Changing a nanobody against Campylobacter dihydroneopterin aldolase

The starting design is a 115-residue nanobody that rests all three CDR loops on a largely helical patch of Campylobacter dihydroneopterin aldolase. Every structure and binding outcome here comes from computation, not experiment.

Target sequence: MQEFKLKIKDLEFETIIGILDFEREKKQRIVLNAEFLYEFSEEILDYRLLREFLLQAFDKNFDTLENALVYFQEHIPKNFKNITYFHIELSKTQIFKDCLVSVSLEYKR

Starting nanobody: QLQLVESGGGLVQAGGSMRLSCAASRNIVLYALGWHRQAPGKQRELVAKIGFVGTDYADSVKGRFTISRDNTKNTVYLQMNSLKVEDTAVYYCAAYLSSEKKTYWGQGTQVTVSS

Backbone model:
Amino acid sequence: MQEFKLKIKDLEFETIIGILDFEREKKQRIVLNAEFLYEFSEEILDYRLLREFLLQAFDKNFDTLENALVYFQEHIPKNFKNITYFHIELSKTQIFKDCLVSVSLEYKR
Amino acid sequence: QLQLVESGGGLVQAGGSMRLSCAASRNIVLYALGWHRQAPGKQRELVAKIGFVGTDYADSVKGRFTISRDNTKNTVYLQMNSLKVEDTAVYYCAAYLSSEKKTYWGQGTQVTVSS
């Protein structure tokens, strides 16, 4: 079975996320980087749907990056059944002046 | 531009049922969809929402109303059961596209529940 890799690079958005007082009050910029392995079949992996799915999730204003990643671990396989693997990295780009802070999660079917 | 046209409103007796439809002018597969309502003298409120993951309902309509969508017909529905006089309002169809942070609205359809 032929498998392909789809990458979503540098998806930027603003959301309420984090447990610090100022994080709960003001949206911060998050950068999402992801890769997905999928089986090629008659039903292709529609990257427009995948992108919208990822963005729509953040309307929930997650408490932590880990909570958002766990949400993806639960719901991506249910909504995109030809995906066999994904890695998603979420980065806070504005929390510190001198570094980015990222958390990632890997899923294997 | 995405256009939304509601239909199915009208007069209904309390305890009755009614189904609203909303036809979209374009493919709706990428959108989160919903129904809002506005009673006289009140602010517009969310009634039901359907996205990629599940549905959400206002507490006042849980168990009585059901939102659904048919992407092949570019249509979203609101099934309203056990209607109450308090459900009387203009009902608006809405479509939200997260990537653009934009909400499209229909013109509304009147629902009147008589006792």
């Amino acid at each position: 079975m032929q498998e392909f890799k789809l990458k979503i690079k540098d998806l930027e958005f603003e959301t309420i996320i984090g447990i610090l007082d100022f994080e709960r009050e003001k949206k911060q910029r998050i950068v999402l980087n992801a890769e997905f392995l999928y089986e090629f079949s008659e039903e292709i992996l529609d990257y427009r749907l995948l992108r919208e799915f990822l963005l729509q999730a953040f309307d929930k204003n997650f408490d932590t990056l880990e909570n958002a990643l766990v949400y993806f671990q639960e719901h991506i396989p249910k909504n995109f059944k030809n995906i066999t693997y994904f890695h998603i990295e979420l980065s806070k780009t504005q929390i510190f002046k001198d570094c980015l802070v990222s958390v990632s999660l890997e899923y294997k079917r | 531009q995405l256009q939304l046209v509601e239909s199915g409103g009208g007069l209904v007796q309390a305890g009755g049922s009614m189904r609203l439809s909303c036809a979209a002018s374009r493919n709706i597969v990428l959108y989160a969809l919903g129904w809002h309502r506005q009673a006289p003298g009140k602010q517009r409120e969310l009634v039901a929402k359907i996205g990629f993951v599940g549905t959400d309902y206002a507490d006042s309509v849980k168990g009585r109303f059901t939102i659904s969508r048919d992407n092949t017909k570019n249509t979203v529905y609101l099934q309203m059961n056990s209607l109450k006089v308090e459900d009387t309002a203009v009902y608006y169809c809405a479509a939200y596209l997260s990537s653009e942070k934009k909400t499209y609205w229909g013109q509304g359809t009147q629902v009147t529940v008589s006792s």

Numbering runs sequentially along each chain, with no antibody scheme. In CDR1, V29 lies against target L49, and L30 against target R48, L49 and E52. In CDR2, F52 covers target L49, E52, F53 and Q56, with a backbone hydrogen bond to Q56, while V53 meets target F53, Y71 and H75. In CDR3, L97 leans on target E52, S98 and S99 hydrogen-bond to it, and S98 also touches target L55 and Q56.

Each round changes the template, meaning the best nanobody so far. The target's sequence stays fixed.

In round 1, predicted binding strength for L30→Y + F52→Y is far lower than for the template. Both changes put a phenol ring beside target L49 and E52. The variant has no reliable placement, so neither tyrosine can be singled out, and the template stands.

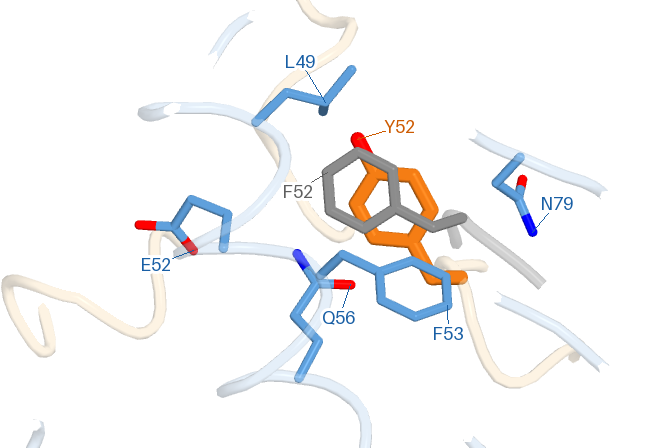
F52→Y, with the old side chain gray, the new one orange and target L49, E52, F53 and Q56 blue. These views use one predicted model apiece and draw its polar contacts as dashes; the text counts only contacts that most of the models share.

In round 2, L30→T + L97→Y + S98→G + K101→G appears highly unfavorable to modelled binding. No dependable pose emerges. Both leucines touched target E52, and the glycines may loosen CDR3, but these effects cannot be separated. The set is dropped.

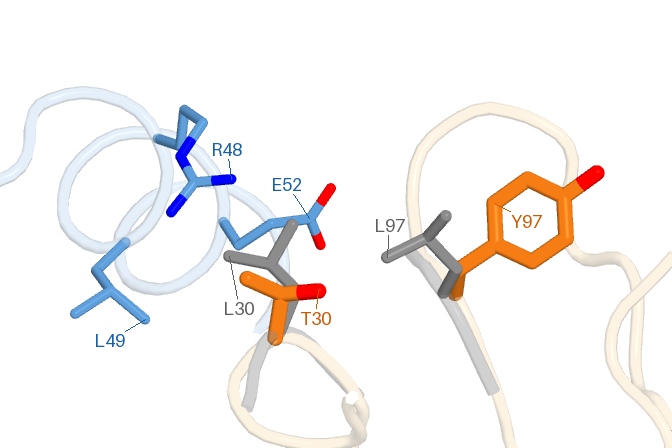
L30→T + L97→Y laid onto the earlier pose, beside target R48, L49 and E52.

The thing to know about round 3, F52→L + S98→A, is that it strengthens the predicted interaction. Both smaller residues keep their predecessors' contacts. Nearby, binder L30 gains a backbone hydrogen bond to target Q56, and binder V53 leaves target H75 and settles against Q56 and A57. Less bulk may let the loops seat more closely, though neither change is tested alone. Both enter the template.

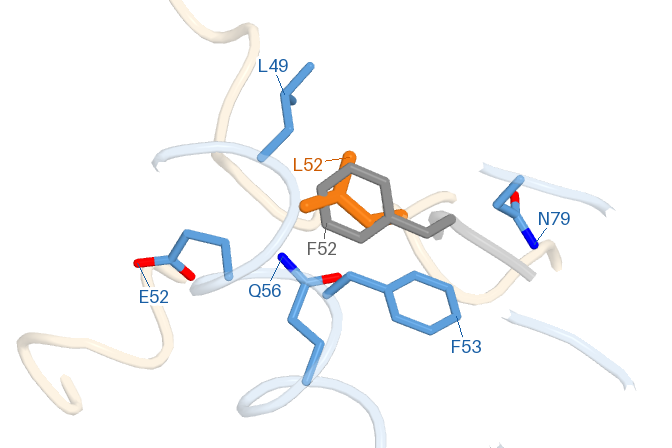
F52→L among target L49, E52, F53 and Q56.

In round 4, A32→S + L33→M + L52→F + A98→S is expected to bind much more weakly than the template. Binder S32 only grazes target Q56, and M33 has no lasting contact. The other changes reverse round 3, and binder L30 and V53 lose their hold on target Q56. That suggests the reversals matter, without clearing their companions. None is kept.

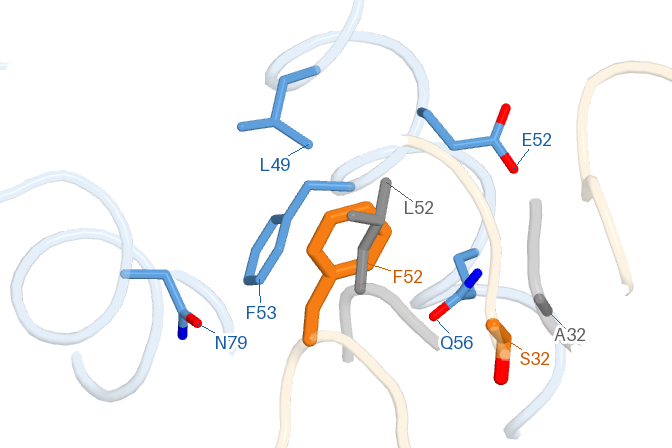
L52→F + A32→S near target L49, E52, F53 and Q56.

In round 5, placing Y96→H + L97→K + A98→L + K101→R in the template seems very unfavorable to predicted binding. The variant finds no convincing pose and is discarded. Binder A98 sat against target L55 and Q56, where leucine may be too large.

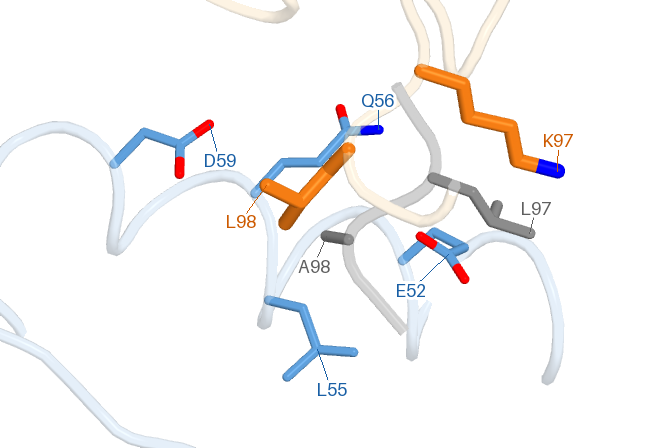
A98→L + L97→K beside target E52, L55, Q56 and D59.

Round 6, G51→N, weakens the computed interaction. Glycine brushed target Q56, and asparagine adds only a glancing touch on D59, while binder A98 loses its packing with target Q56. A side chain here may disturb the loop for little return, and glycine stays.

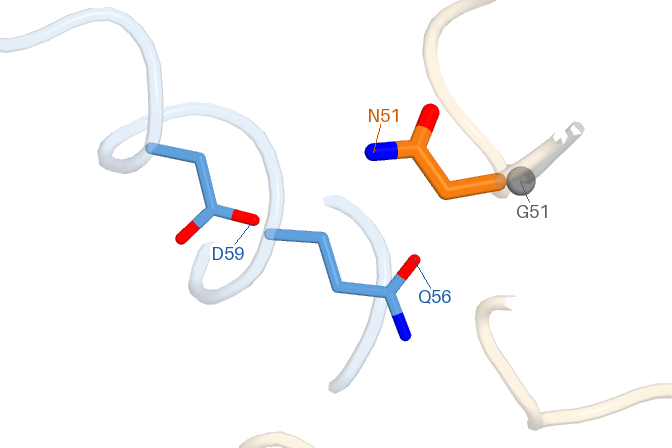
G51→N beside target Q56 and D59.

In round 7, predicted binding for L97→I is lower than for the template. Isoleucine still lies against target E52, but binder L30 loses its backbone hydrogen bond to target Q56. Branching nearer the backbone may shift how the loops sit, even at equal size. Leucine is retained.

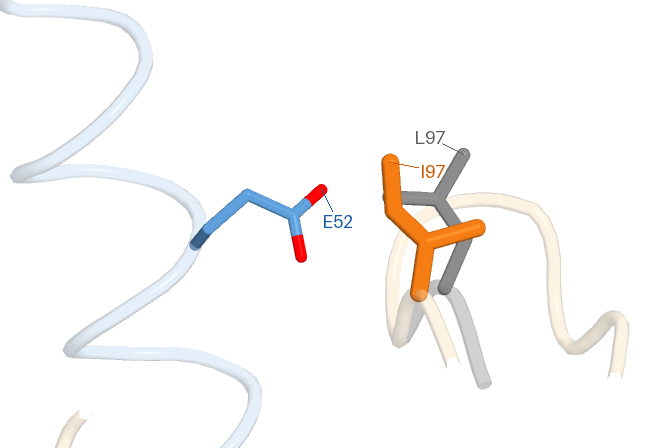
L97→I next to target E52.

In round 8, V29→W + L30→Y + L52→N + Y96→K looks strongly unfavorable to modelled binding. Without a trustworthy pose, the cause is uncertain. Polar asparagine is plausibly a poor substitute for leucine against the hydrophobic target residues L49 and F53. The template is unchanged.

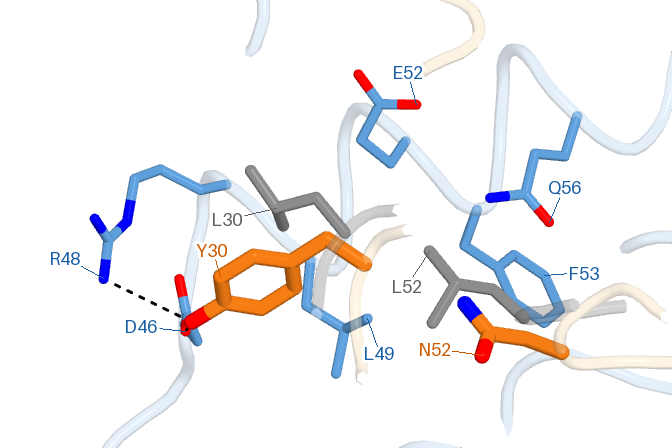
L30→Y + L52→N near target D46, R48, L49, E52, F53 and Q56.

Round 9, G51→N + L52→Y + L97→Y + S99→N, greatly weakens the predicted interaction. The variant cannot be placed reliably and is set aside. It repeats the change from round 6 while replacing binder L52, L97 and S99, all of which engaged target E52.

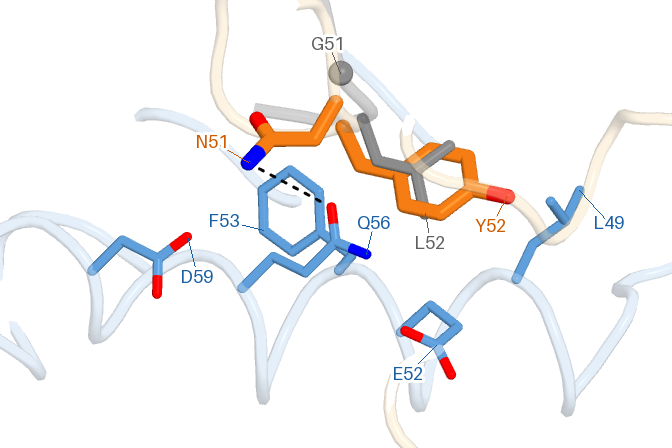
L52→Y + G51→N near target L49, E52, F53, Q56 and D59.

In round 10, computed binding for V53→Y + Y96→N falls below the template's. Tyrosine keeps valine's contacts, reaches target Y71 and H75, and hydrogen-bonds to the backbone of target F53. However, binder L30 lets go of target E52 and Q56, and position 96 loses its faint touch on target D59. A local gain can evidently come with losses elsewhere, and the pair is dropped.

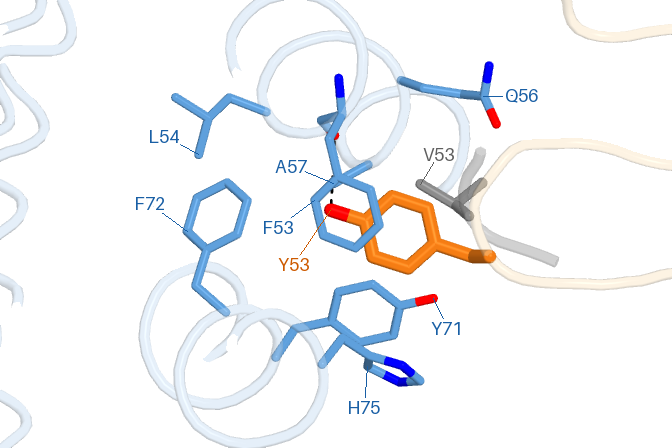
V53→Y among target F53, Q56, A57, Y71 and H75.

In round 11, L30→F + A32→V + L52→F + Y96→A seems very unfavorable to predicted binding. Binder V32 now presses on target Q56, but F30 lacks the contact with target R48. Binder F52 trades target L49 and E52 for N79, and binder V53 leaves target F53. The rings may push the loops off the hydrophobic patch. Nothing carries forward.

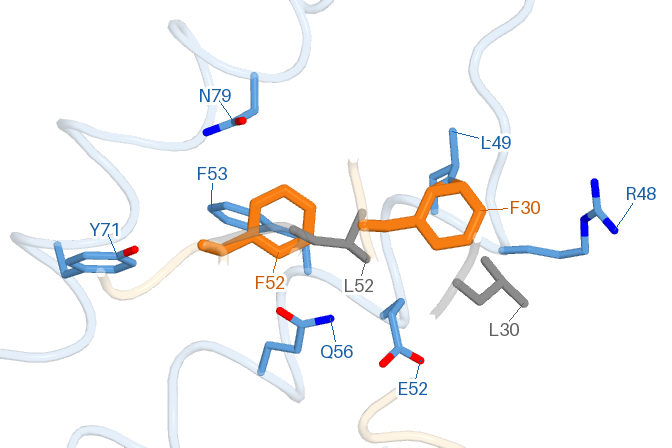
L52→F + L30→F near target R48, L49, E52, F53, Q56 and N79.

Round 12, G51→P + Y96→F, sharply weakens the modelled interaction. Both positions remain marginal to the interface, yet binder V53 pulls away from target Q56 and A57. Proline restricts the backbone, so this and round 6 suggest that CDR2 needs glycine's freedom, although the change at 96 may contribute. The template stands.

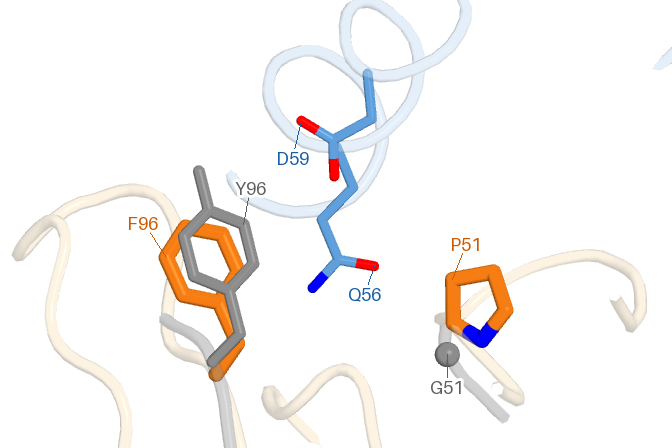
Y96→F + G51→P beside target Q56 and D59.

In round 13, expected binding for L30→K + Y31→H + L52→V + V53→G is far below the template's. No credible pose results, and the set is dropped. Shrinking both CDR2 residues probably uncovers target F53, and lysine may be repelled by target R48.

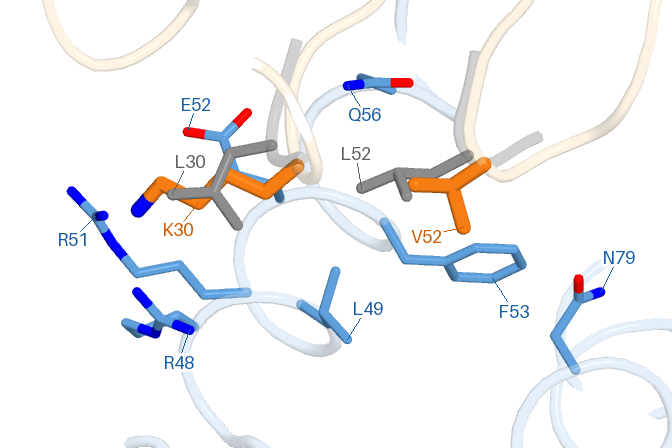
L52→V + L30→K laid onto the earlier pose, near target R48, L49, E52, F53 and Q56.

In round 14, V29→R seems about neutral for predicted binding. Valine only skimmed target L49 in this template, whereas arginine lies against it and forms a salt bridge with target D46. It also approaches the positively charged target R48, which may cancel the benefit. Valine stays.

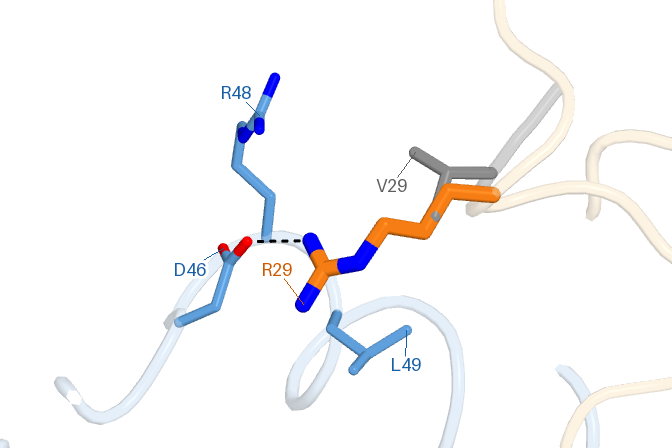
V29→R beside target D46, R48 and L49.

The thing to know about round 15, A98→I, is that it greatly weakens the predicted interaction. This change alone leaves the nanobody without a dependable pose. Alanine fitted against target L55 and Q56 with a backbone hydrogen bond to E52, an approach probably too close for a bulky, branched side chain. Alanine remains.

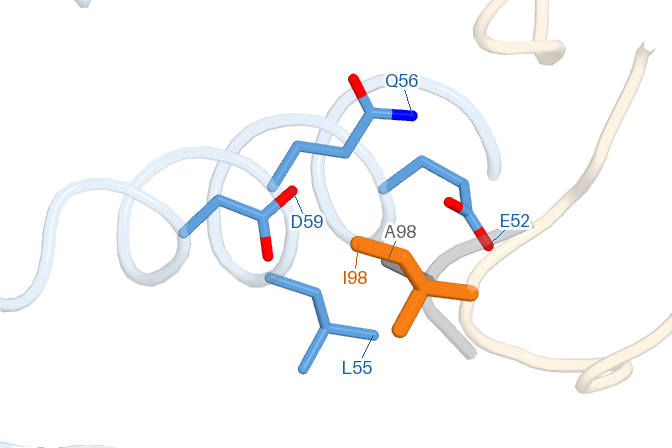
A98→I beside target E52, L55, Q56 and D59.

In round 16, modelled binding for A32→V is higher than for the template. Valine rests against target Q56, which alanine hardly reached, so its extra methyl groups probably fill a gap. Binder V29 also closes on target L49, though binder A98 gives up target Q56. The change joins the template. It was also in the rejected set of round 11, which shows how a combination can conceal a useful member.

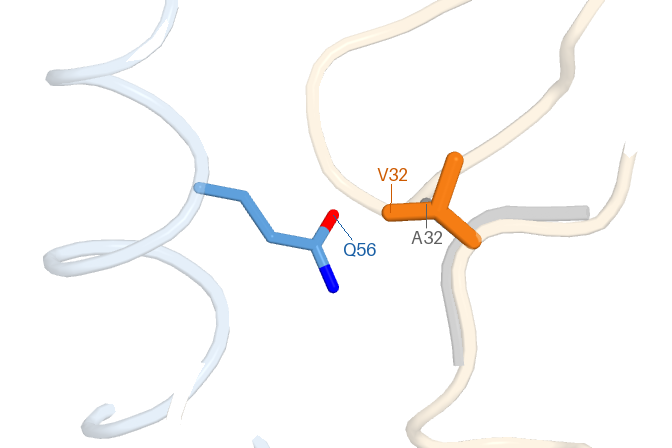
A32→V next to target Q56.

In round 17, L30→Y + V32→Q + L52→N + K101→N appears highly unfavorable to computed binding. The pose is unresolved and the set is discarded. As in round 8, asparagine replaces the leucine covering target L49 and F53, and here position 32 turns polar too. Lost hydrophobic packing is a plausible cause.

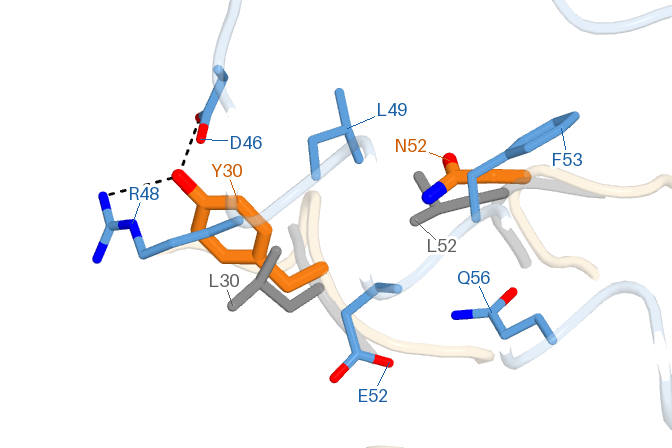
L30→Y + L52→N beside target D46, R48, L49, E52, F53 and Q56.

Round 18, V29→K + L30→Y + Y96→H + E100→A, strengthens the predicted interaction. Lysine exchanges valine's contact with target L49 for a salt bridge to D46. Tyrosine keeps leucine's contacts and adds hydrogen bonds to target D46 and R48, as suits a ring tipped with a hydroxyl. Binder positions 96 and 100 have no lasting contact before or after, so CDR1 is the likelier source of the gain, though no change is isolated. All four enter the template. The earlier variants with Y30 all lacked leucine at 52, which may explain their different fate.

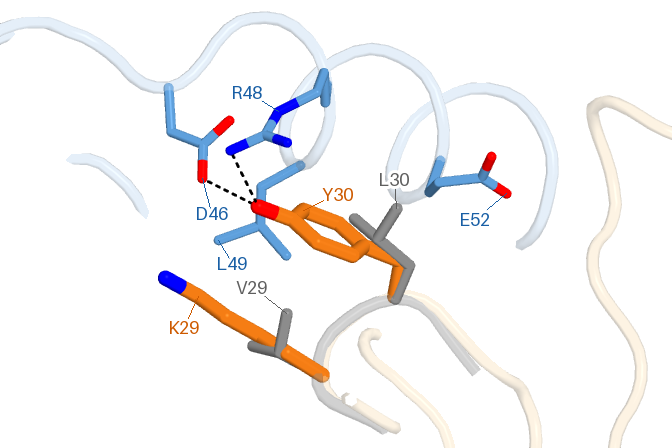
L30→Y + V29→K beside target D46, R48, L49 and E52.

In round 19, predicted binding for Y30→N is far lower than for the template. Asparagine keeps the contact with target E52 and the backbone hydrogen bond to Q56, but no longer reaches D46, R48 or L49. Binder K29 loses its salt bridge as well. Polarity alone seems insufficient without the ring's length and surface, and tyrosine stays.

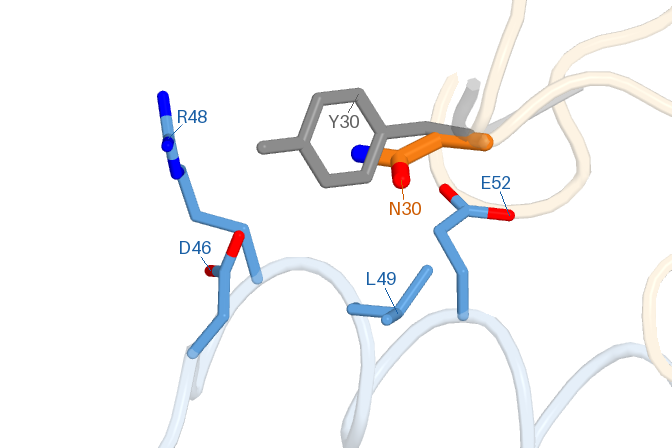
Y30→N beside target D46, R48, L49 and E52.

The best design is the template from round 18, which has a confidently modelled interface and is predicted to bind far better than the start. It carries V29→K + L30→Y + A32→V + F52→L + Y96→H + S98→A + E100→A.

Final nanobody: QLQLVESGGGLVQAGGSMRLSCAASRNIKYYVLGWHRQAPGKQRELVAKIGLVGTDYADSVKGRFTISRDNTKNTVYLQMNSLKVEDTAVYYCAAHLASAKKTYWGQGTQVTVSS

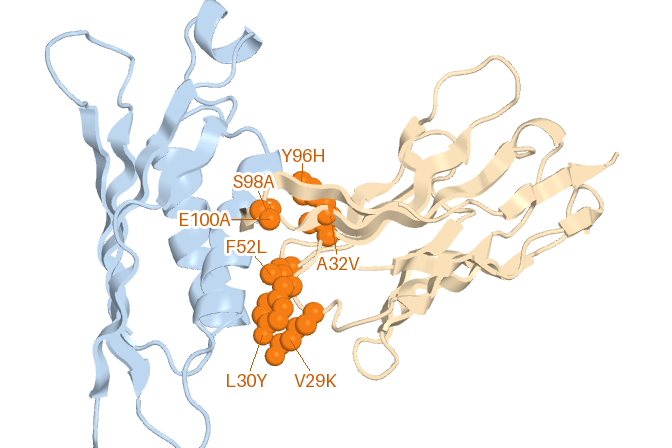
The final complex, with the target pale blue, the binder pale orange and side chains that differ from the start as orange spheres.

The predictions favor a binder that covers target L49 and F53 with hydrophobic side chains while hydrogen-bonding to target E52 and Q56. In CDR2, that means leucine at 52, with valine at 53 lying against target F53, Q56, A57 and K60, and a flexible glycine at 51. In CDR1, they favor valine at 32 against target Q56, and tyrosine at 30 reaching target D46 and R48. Lysine at 29 pairs with target D46 alongside that tyrosine, although arginine's salt bridge alone brings no clear gain. In CDR3, they favor leucine at 97, a small residue at 98 and serine at 99, all gathered around target E52.

They disfavor bulk at binder position 98, isoleucine at 97, a short polar residue at 30 and replacement of the glycine at 51. Aromatic or polar residues at 52 and tyrosine at 53 also look best avoided, though that evidence comes only from combined changes.